# Computed Optimization of an 83-Residue Minibinder Against an Actinomycete Serine/Threonine-Protein Kinase

## Target and site

The target was a serine/threonine-protein kinase from Actinomycetes; the sequence studied may be one domain of the full protein.

Target sequence: MTGTALDPGDPRVIGPYRILARLGTGGMGDVFLGRSPGGRRVAIKAVHAHLAADPEFIARFGQEVTAARAVGGFCTAAVVDADTGAARPWMATEYIPAPTLKSVVAQHGPLPEAAVAVLAAGIAEALGAIHAAGVVHRDLTPANVLVSEAGPRVIDSASPVRWRTLAR

The binder was an 83-residue helical minibinder.

Starting binder sequence: RFESEFDDPKEPLSPEEFLEEVESAFELIFDAASKFSPSTSRSILLDFLDRIARILFQDLTGLDDDDFDEFIEKVKDLIDKYR

In silico complex, binder last:
Amino acid sequence: MTGTALDPGDPRVIGPYRILARLGTGGMGDVFLGRSPGGRRVAIKAVHAHLAADPEFIARFGQEVTAARAVGGFCTAAVVDADTGAARPWMATEYIPAPTLKSVVAQHGPLPEAAVAVLAAGIAEALGAIHAAGVVHRDLTPANVLVSEAGPRVIDSASPVRWRTLAR
Amino acid sequence: RFESEFDDPKEPLSPEEFLEEVESAFELIFDAASKFSPSTSRSILLDFLDRIARILFQDLTGLDDDDFDEFIEKVKDLIDKYR
């Protein structure tokens, strides 16, 4: 489990999902680990309450959800649910239980040539899927790349850097 | 996870936007890597670019001459940067 304990103010439920842990936070919102009624784990990106009152921000979040659905789940985390009209808008994706590239390098040092070749191939596949959907990621960082046995997966985070760039 | 400025997400990406993303991806890959010899670094870059080209072949063949020249110049810059 890569998440941390919930803060006292964190939601215990988002939509149909029970919230188990905090996976991350940023200027746009928080990312939680959730569990569906059927027991499946999901990652849930939930907009901060103070941003949920801003119609332009909610429209931008809706565009993000639409783009994420268009990319699909090949080499990314598939969108499984969303409610952009909720009081606190949210999007749920499959949960991928794998470390980030950032943590792998921090814990184990730089990657050897064979691992870099696999990483490069997987990143190229992800860029192909993103390009085919007509979008760009614009926040491709080691924190947004998961290193799994099935190959690298490109994910999104609640990083405030992405939203500030969009708001220009 | 994926950004589209407030434009219609169905519009084609420009060659410049795509190449900026490719450059960011290459920097991420090389920042994670052990130090390599210049020939190894060039080999990894060329393999990555070959994979990109194979994925995007049809879109690249539809570029006009100015867009194609811009794409080729960006590729040359990437090769020089990581030579």

The site on the target was built mostly from helical residues between Leu101 and Ala132, joined by loop residues Pro110 to Pro112 and Gly134 to Pro142. Much of it was apolar, with alanines, leucines, valines and isoleucines on the surface. Polar and charged features lay among them, notably Glu113, His131, His137 and Arg138. His137 and Arg138 belong to the conserved HRD motif of the kinase catalytic loop.

The binding effects reported here are plausible, but they are predictions only; the structures, too, were computed and not measured. Each step was compared with the parent sequence, meaning the best design up to that point.

## 1. Arg1→Lys and Phe6→Tyr

The predicted effect of Arg1→Lys with Phe6→Tyr was unfavorable for binding, and the parent sequence was retained. In the parent, binder Arg1 had no lasting contact with the target, and Phe6, in the same terminal loop, only grazed target Gln63. The double mutant gave no dependable modelled pose, so its new contacts are unknown. The old contacts do not explain the loss.

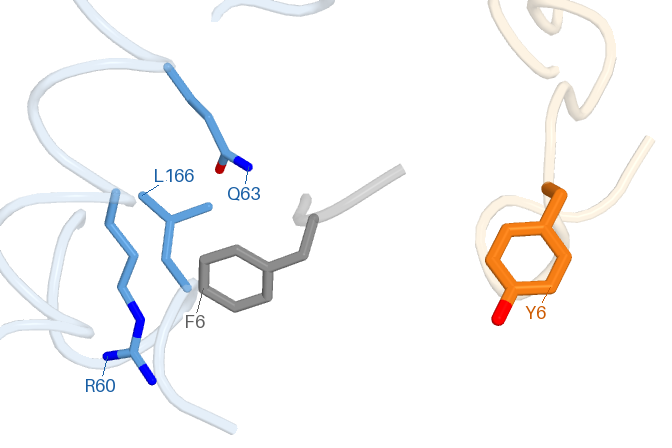
Phe6→Tyr near target residues Arg60, Gln63 and Leu166, with the variant laid onto the earlier pose; the old side chain is gray, the new one orange and the target's residues blue. These views use one predicted model apiece and draw its polar contacts as dashes; the discussion ignores those that don't recur across predictions.

## 2. Phe6→Leu, Ile29→Trp and Ile55→Thr

The binder with Phe6→Leu, Ile29→Trp and Ile55→Thr was predicted to be a weaker hit than the parent sequence, which stayed in place. Ile29, on helix 1, had sat against target Leu119, Ala120 and Ile123, while Ile55, on helix 2, had rested on Gly128. No reliable pose was obtained for the variant. The much larger tryptophan may have fitted poorly at position 29, but the three mutations were not separated.

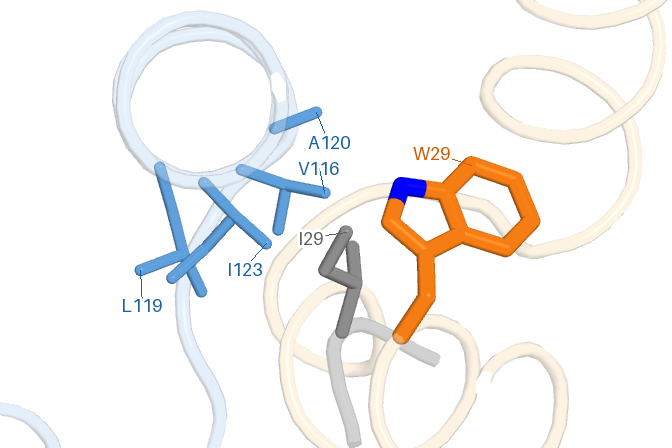
Ile29→Trp near target residues Val116, Leu119, Ala120 and Ile123, with the variant laid onto the earlier pose.

## 3. Phe48→Tyr

The modelled interface with Phe48→Tyr was likely worse than that of the parent sequence, and the mutation was not kept. Phe48, on helix 2, had packed against target Ala120 and Ala124. The variant's own contacts could not be assigned with confidence. Tyrosine keeps the aromatic ring but adds a polar hydroxyl, which probably suited this apolar patch less well.

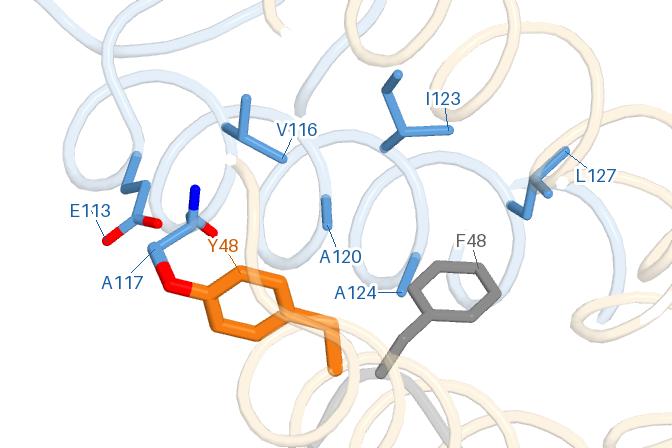
Phe48→Tyr near target residues Ala120, Ala124 and Leu127.

## 4. Ala32→Leu and Glu73→Arg

The predicted effect of Ala32→Leu with Glu73→Arg was strongly favorable for binding, and the pair became the new parent sequence. Ala32, on helix 1, had touched target Leu101 and Leu111 and shared a backbone hydrogen bond with Leu111. Leu32 instead packed on Leu101 and Val116, and that hydrogen bond was no longer seen.

The pose shifted. Lys35 reached Pro110 and Phe48 reached Leu127, while Leu28 lost Leu101, Ile29 lost Ile123 and Ala33 lost Val116. Residue 73, on helix 3, had no steady target contact before or after. The larger apolar side chain at position 32 plausibly helped, but no variant isolated it from the charge reversal at position 73.

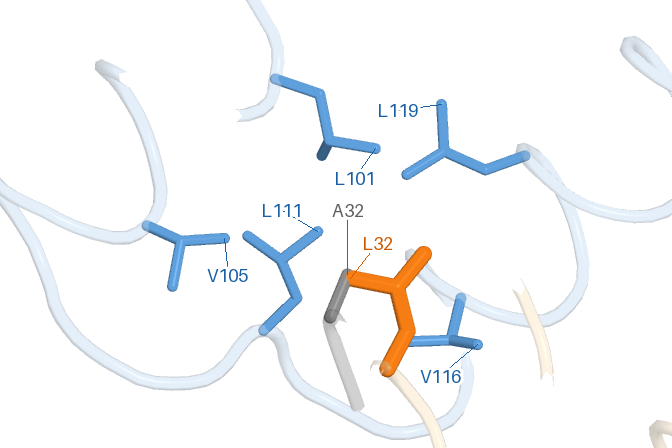
Ala32→Leu near target residues Leu101, Leu111 and Val116.

## 5. Glu21→Asp, Ser43→Arg and Phe57→Lys

The binder with Glu21→Asp, Ser43→Arg and Phe57→Lys was predicted to be a stronger hit than the parent sequence and replaced it. Glu21, on helix 1, had packed on target Leu127 and His137, with side-chain hydrogen bonds to the backbone of His137 and Arg138. Asp21 kept all of these, packed on His131 and Val136 as well, and formed a hydrogen bond with His131.

On helix 2, Ser43 had made no steady contact, whereas Arg43 formed a salt bridge with target Glu113, as their opposite charges would allow. Residue 57 stayed out of contact, and Phe48 lost Leu127. The gain belongs to the three mutations together.

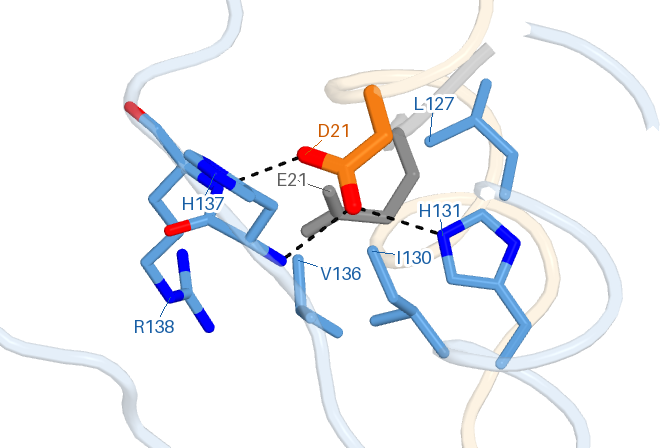
Glu21→Asp near target residues Leu127, His131, Val136, His137 and Arg138.

## 6. Phe6→Gly and Asp7→Lys

The modelled interface with Phe6→Gly and Asp7→Lys was likely equal to that of the parent sequence, which was retained. In this parent, Phe6 packed on target Gln63 and Trp163, and Asp7 also lay against Trp163. Neither replacement kept a steady contact. Leu56 gained His131, while Arg43 lost its salt bridge with Glu113. The terminal loop contacts therefore appeared dispensable, at least in this combination.

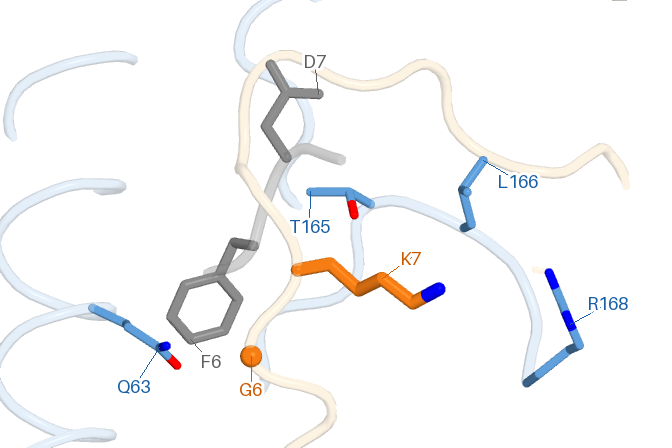
Phe6→Gly and Asp7→Lys near target residues Gln63, Thr165, Leu166 and Arg168, with the old binder laid onto the new pose.

## 7. Asp21→Asn and Val22→Leu

The predicted effect of Asp21→Asn with Val22→Leu was unfavorable for binding, and neither mutation was carried forward. Asn21 still packed on target Val136 and His137 and made side-chain hydrogen bonds to the backbone of Val135 and His137. It lost its contacts with Leu127 and His131, including the hydrogen bond to His131, and its bond to the backbone of Arg138.

Residue 22 touched Leu127 only lightly in both versions. The pose shifted, bringing Asp59 onto His131. Loss of the negative charge at position 21 is a reasonable explanation, though the two mutations were tested together.

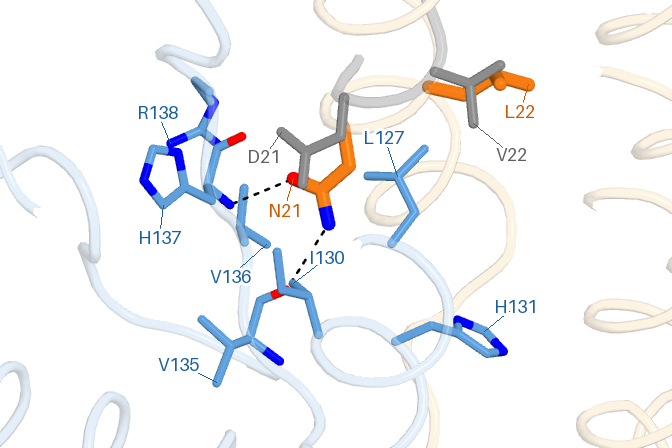
Asp21→Asn and Val22→Leu near target residues Leu127, His131, Val135, Val136, His137 and Arg138.

## 8. Glu20→Gln and Asp21→Glu

The binder with Glu20→Gln and Asp21→Glu was predicted to be a comparable hit to the parent sequence, which stayed unchanged. Glu20, on helix 1, had formed a salt bridge with target Arg138; uncharged Gln20 made no steady contact. Glu21 gave up His131 and Val136 but kept Leu127, His137 and the hydrogen bonds to the backbone of His137 and Arg138. Phe48 regained Leu127. Retaining an acid at position 21 may have helped hold the prediction level.

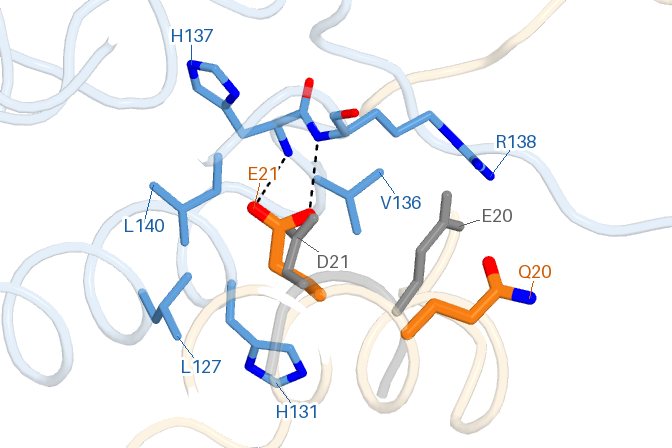
Asp21→Glu and Glu20→Gln near target residues Leu127, His131, Val136, His137 and Arg138.

## 9. Glu11→Trp

The modelled interface with Glu11→Trp was likely equal to that of the parent sequence, so the mutation was not adopted. Glu11, in a loop, had made no steady target contact. Trp11 packed on target His131 and Ala132. The added aromatic contact brought no predicted advantage, and the contacts do not show why.

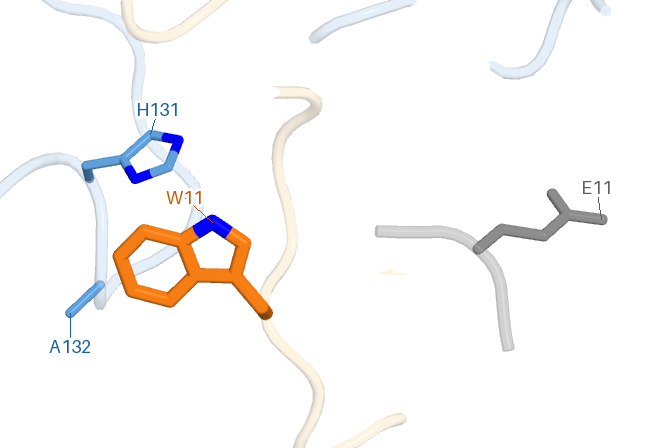
Glu11→Trp near target residues His131 and Ala132, with the old binder laid onto the new pose.

## 10. Asp7→Ala and Phe48→Arg

The predicted effect of Asp7→Ala with Phe48→Arg was strongly unfavorable for binding, and the parent sequence was kept. Asp7 had leaned on target Trp163, and Phe48 had packed on Ala120 and Ala124. The variant yielded no trustworthy pose. A positive charge facing those alanines was probably a poor substitute for an apolar ring, although the mutation at position 7 was present too.

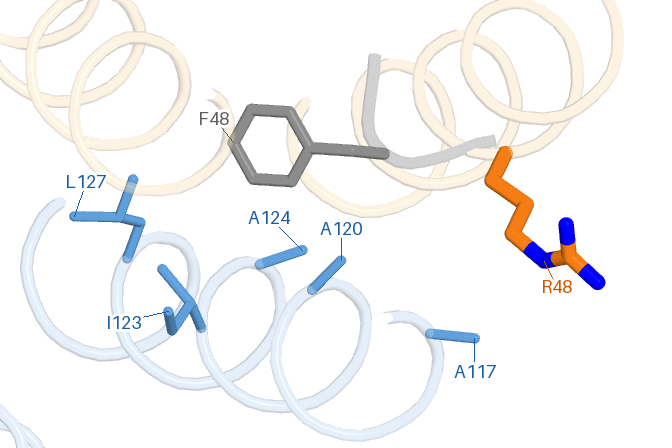
Phe48→Arg near target residues Ala120, Ile123, Ala124 and Leu127, with the variant laid onto the earlier pose.

## 11. Arg1→Asn and Thr40→Lys

The binder with Arg1→Asn and Thr40→Lys was predicted to be a comparable hit to the parent sequence, which was retained. Residue 1 made no steady contact in either version. Thr40, on helix 2, had packed on target Glu113; Lys40 did the same and added a salt bridge. Because Arg43 already paired with Glu113 in the parent, a second positive charge there may have been largely redundant.

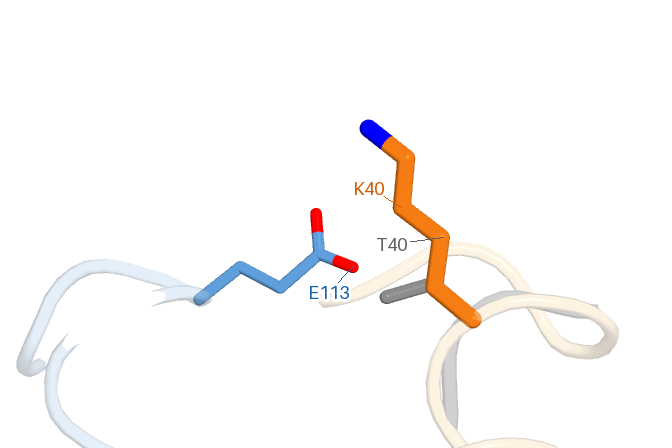
Thr40→Lys near target residue Glu113.

## 12. Phe18→Trp and Leu28→Gln

The modelled interface with Phe18→Trp and Leu28→Gln was likely worse than that of the parent sequence, and both mutations were dropped. On helix 1, Trp18 stayed against target His131, as Phe18 had. Leu28 had packed on Leu101, Thr141 and Pro142, whereas Gln28 lost Leu101. The pose also shifted. A polar side chain was probably less suited to the leucine surface, but the shares of the two mutations are unknown.

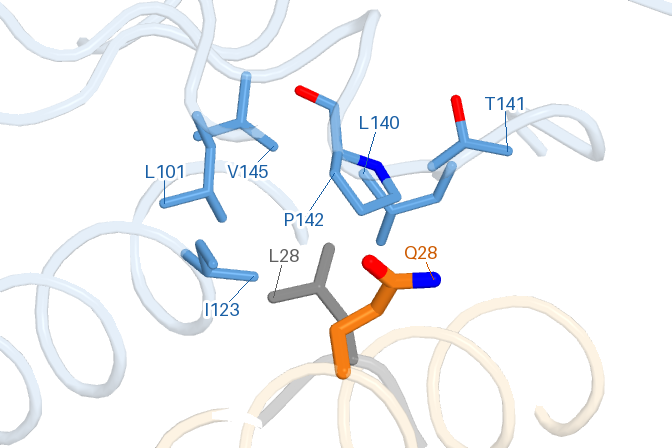
Leu28→Gln near target residues Leu101, Thr141 and Pro142.

## 13. Phe18→Ile

The predicted effect of Phe18→Ile was favorable for binding, and this single mutation entered the parent sequence. Both Phe18 and Ile18 packed on target His131, so the contact itself does not account for the gain. The pose shifted, and the smaller, non-aromatic side chain may have allowed a better overall fit.

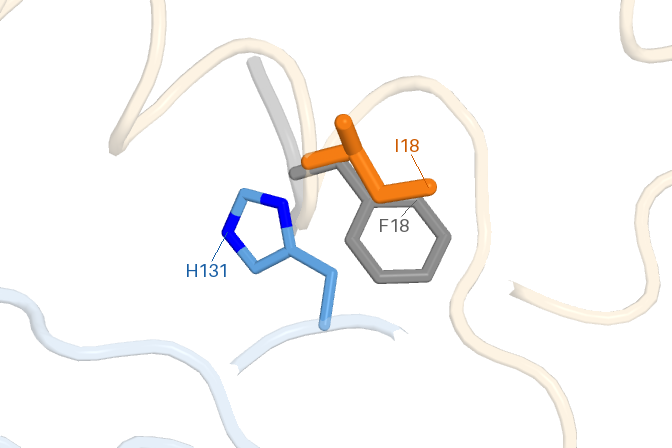
Phe18→Ile near target residue His131.

## 14. Leu13→Ala and Leu28→Phe

The binder with Leu13→Ala and Leu28→Phe was predicted to be a weaker hit than the parent sequence, which remained in place. Leu13, in a loop, had packed on target His131, Gly134 and Val136. Ala13 moved to Arg164 and formed backbone hydrogen bonds with Thr165 and Ala167.

Phe28 kept Leu101, Thr141 and Pro142 and added Ile123 and Leu140. In the shifted pose, Glu17 gained Val136, but Glu20 lost its salt bridge with Arg138 and Asp21 lost Leu127. The wider contact at position 28 evidently did not offset the other changes; which mutation did the harm is unresolved.

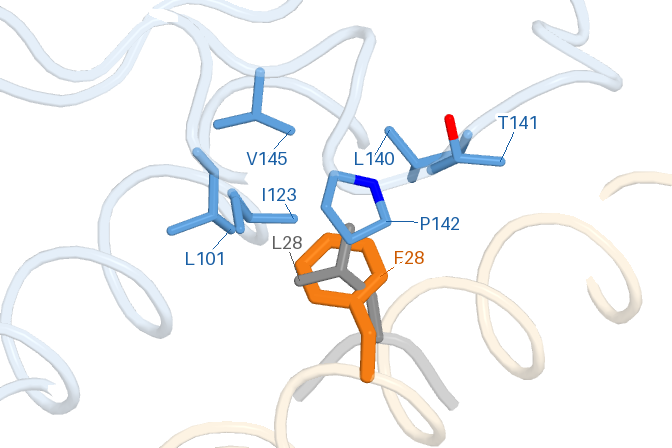
Leu28→Phe near target residues Leu101, Ile123, Leu140, Thr141 and Pro142.

## 15. Leu28→Lys and Leu60→Glu

The modelled interface with Leu28→Lys and Leu60→Glu was likely far worse than that of the parent sequence, and neither mutation was kept. Lys28 retained only target Pro142, losing Leu101 and Thr141. Residue 60, in a loop, had no steady contact before or after. The pose shifted and Asp21 lost Leu127. Placing a charge at the mostly apolar position 28 was the likelier cause, though not an isolated one.

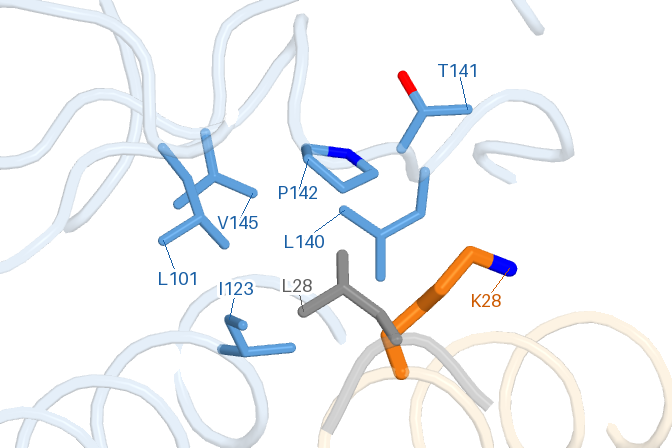
Leu28→Lys near target residues Leu101, Thr141 and Pro142.

## 16. Asp7→Ser and Phe48→Met

The predicted effect of Asp7→Ser with Phe48→Met was unfavorable for binding, and the parent sequence was retained. Residue 7 no longer had a steady target contact in this parent, nor did its replacement. Met48 kept target Ala120 but exchanged Ala124 for Ile123.

Elsewhere, Ile29 gained Leu119 and Ile44 gained Ala117, while Arg43 lost its salt bridge with Glu113 and Ile52 lost Leu127. Methionine is apolar but lacks the aromatic ring, which may have mattered here.

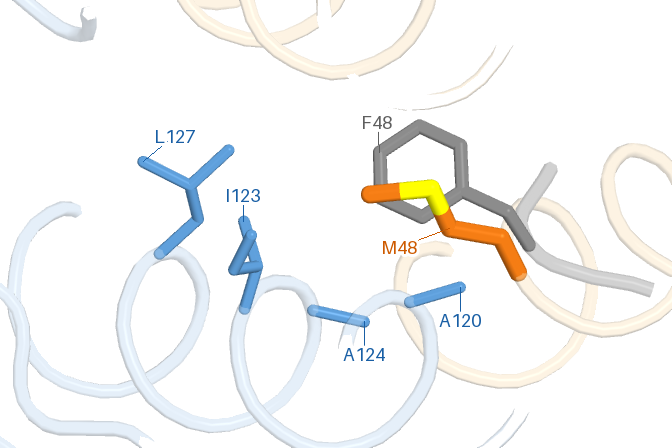
Phe48→Met near target residues Ala120, Ile123 and Ala124.

## 17. Arg43→Thr and Leu60→Phe

The binder with Arg43→Thr and Leu60→Phe was predicted to be a comparable hit to the parent sequence, which was left unchanged. Thr43 lost the salt bridge with target Glu113 and made no steady contact. Phe60, like Leu60, stayed clear of the target. The salt bridge therefore seemed helpful at most, not essential, in this prediction.

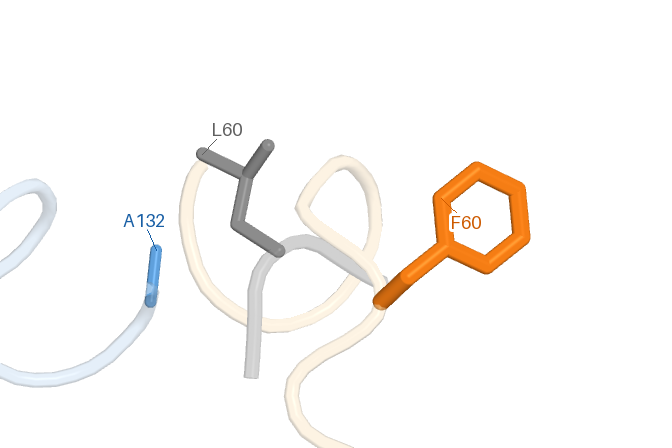
Leu60→Phe near target residue Ala132.

## Final design

The best design overall was the parent sequence established in step 13. It combined Phe18→Ile, Glu21→Asp, Ala32→Leu, Ser43→Arg, Phe57→Lys and Glu73→Arg, and was predicted to bind far better than the starting design.

Final binder sequence: RFESEFDDPKEPLSPEEILEDVESAFELIFDLASKFSPSTSRRILLDFLDRIARILKQDLTGLDDDDFDEFIRKVKDLIDKYR

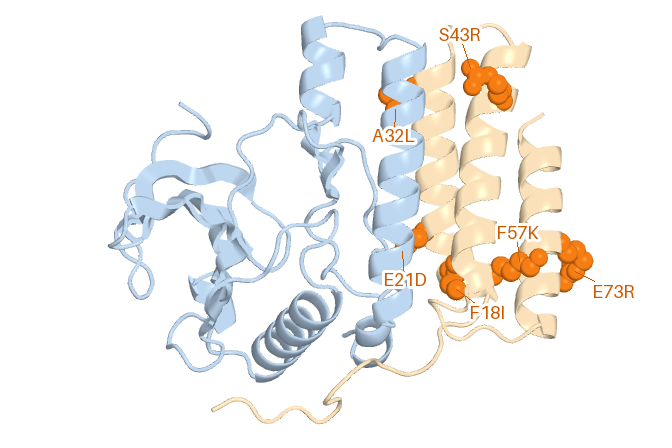
The whole final complex, with the target in pale blue, the binder in pale orange and the side chains that differ from the start as orange spheres.

## What this target wants from a binder

The predictions favored an apolar core on helices 1 and 2 of the binder. Position 48 was the most consistent: phenylalanine against target Ala120 and Ala124 outperformed tyrosine, and also arginine and methionine, though those two were tested alongside changes at position 7. At position 28, leucine against Leu101, Thr141 and Pro142 was preferred over glutamine, phenylalanine and lysine, each tried with a partner mutation. Leucine at position 32, near Leu101 and Val116, accompanied the largest gain, with credit shared with position 73. Isoleucine at position 18, against His131, was favored on its own evidence.

Around His131, His137 and Arg138, the predictions favored an acid at position 21. Aspartate and glutamate both served, while asparagine came with a loss in a paired test. Near Glu113, a basic residue at position 40 or 43 could form a salt bridge, but its value remained uncertain.

The predictions advised against charged or polar side chains at positions 28 and 48, and gave cautious warnings about tryptophan at position 29 and alanine at position 13. They also showed that extra contacts alone, such as those of Trp11, need not improve a design.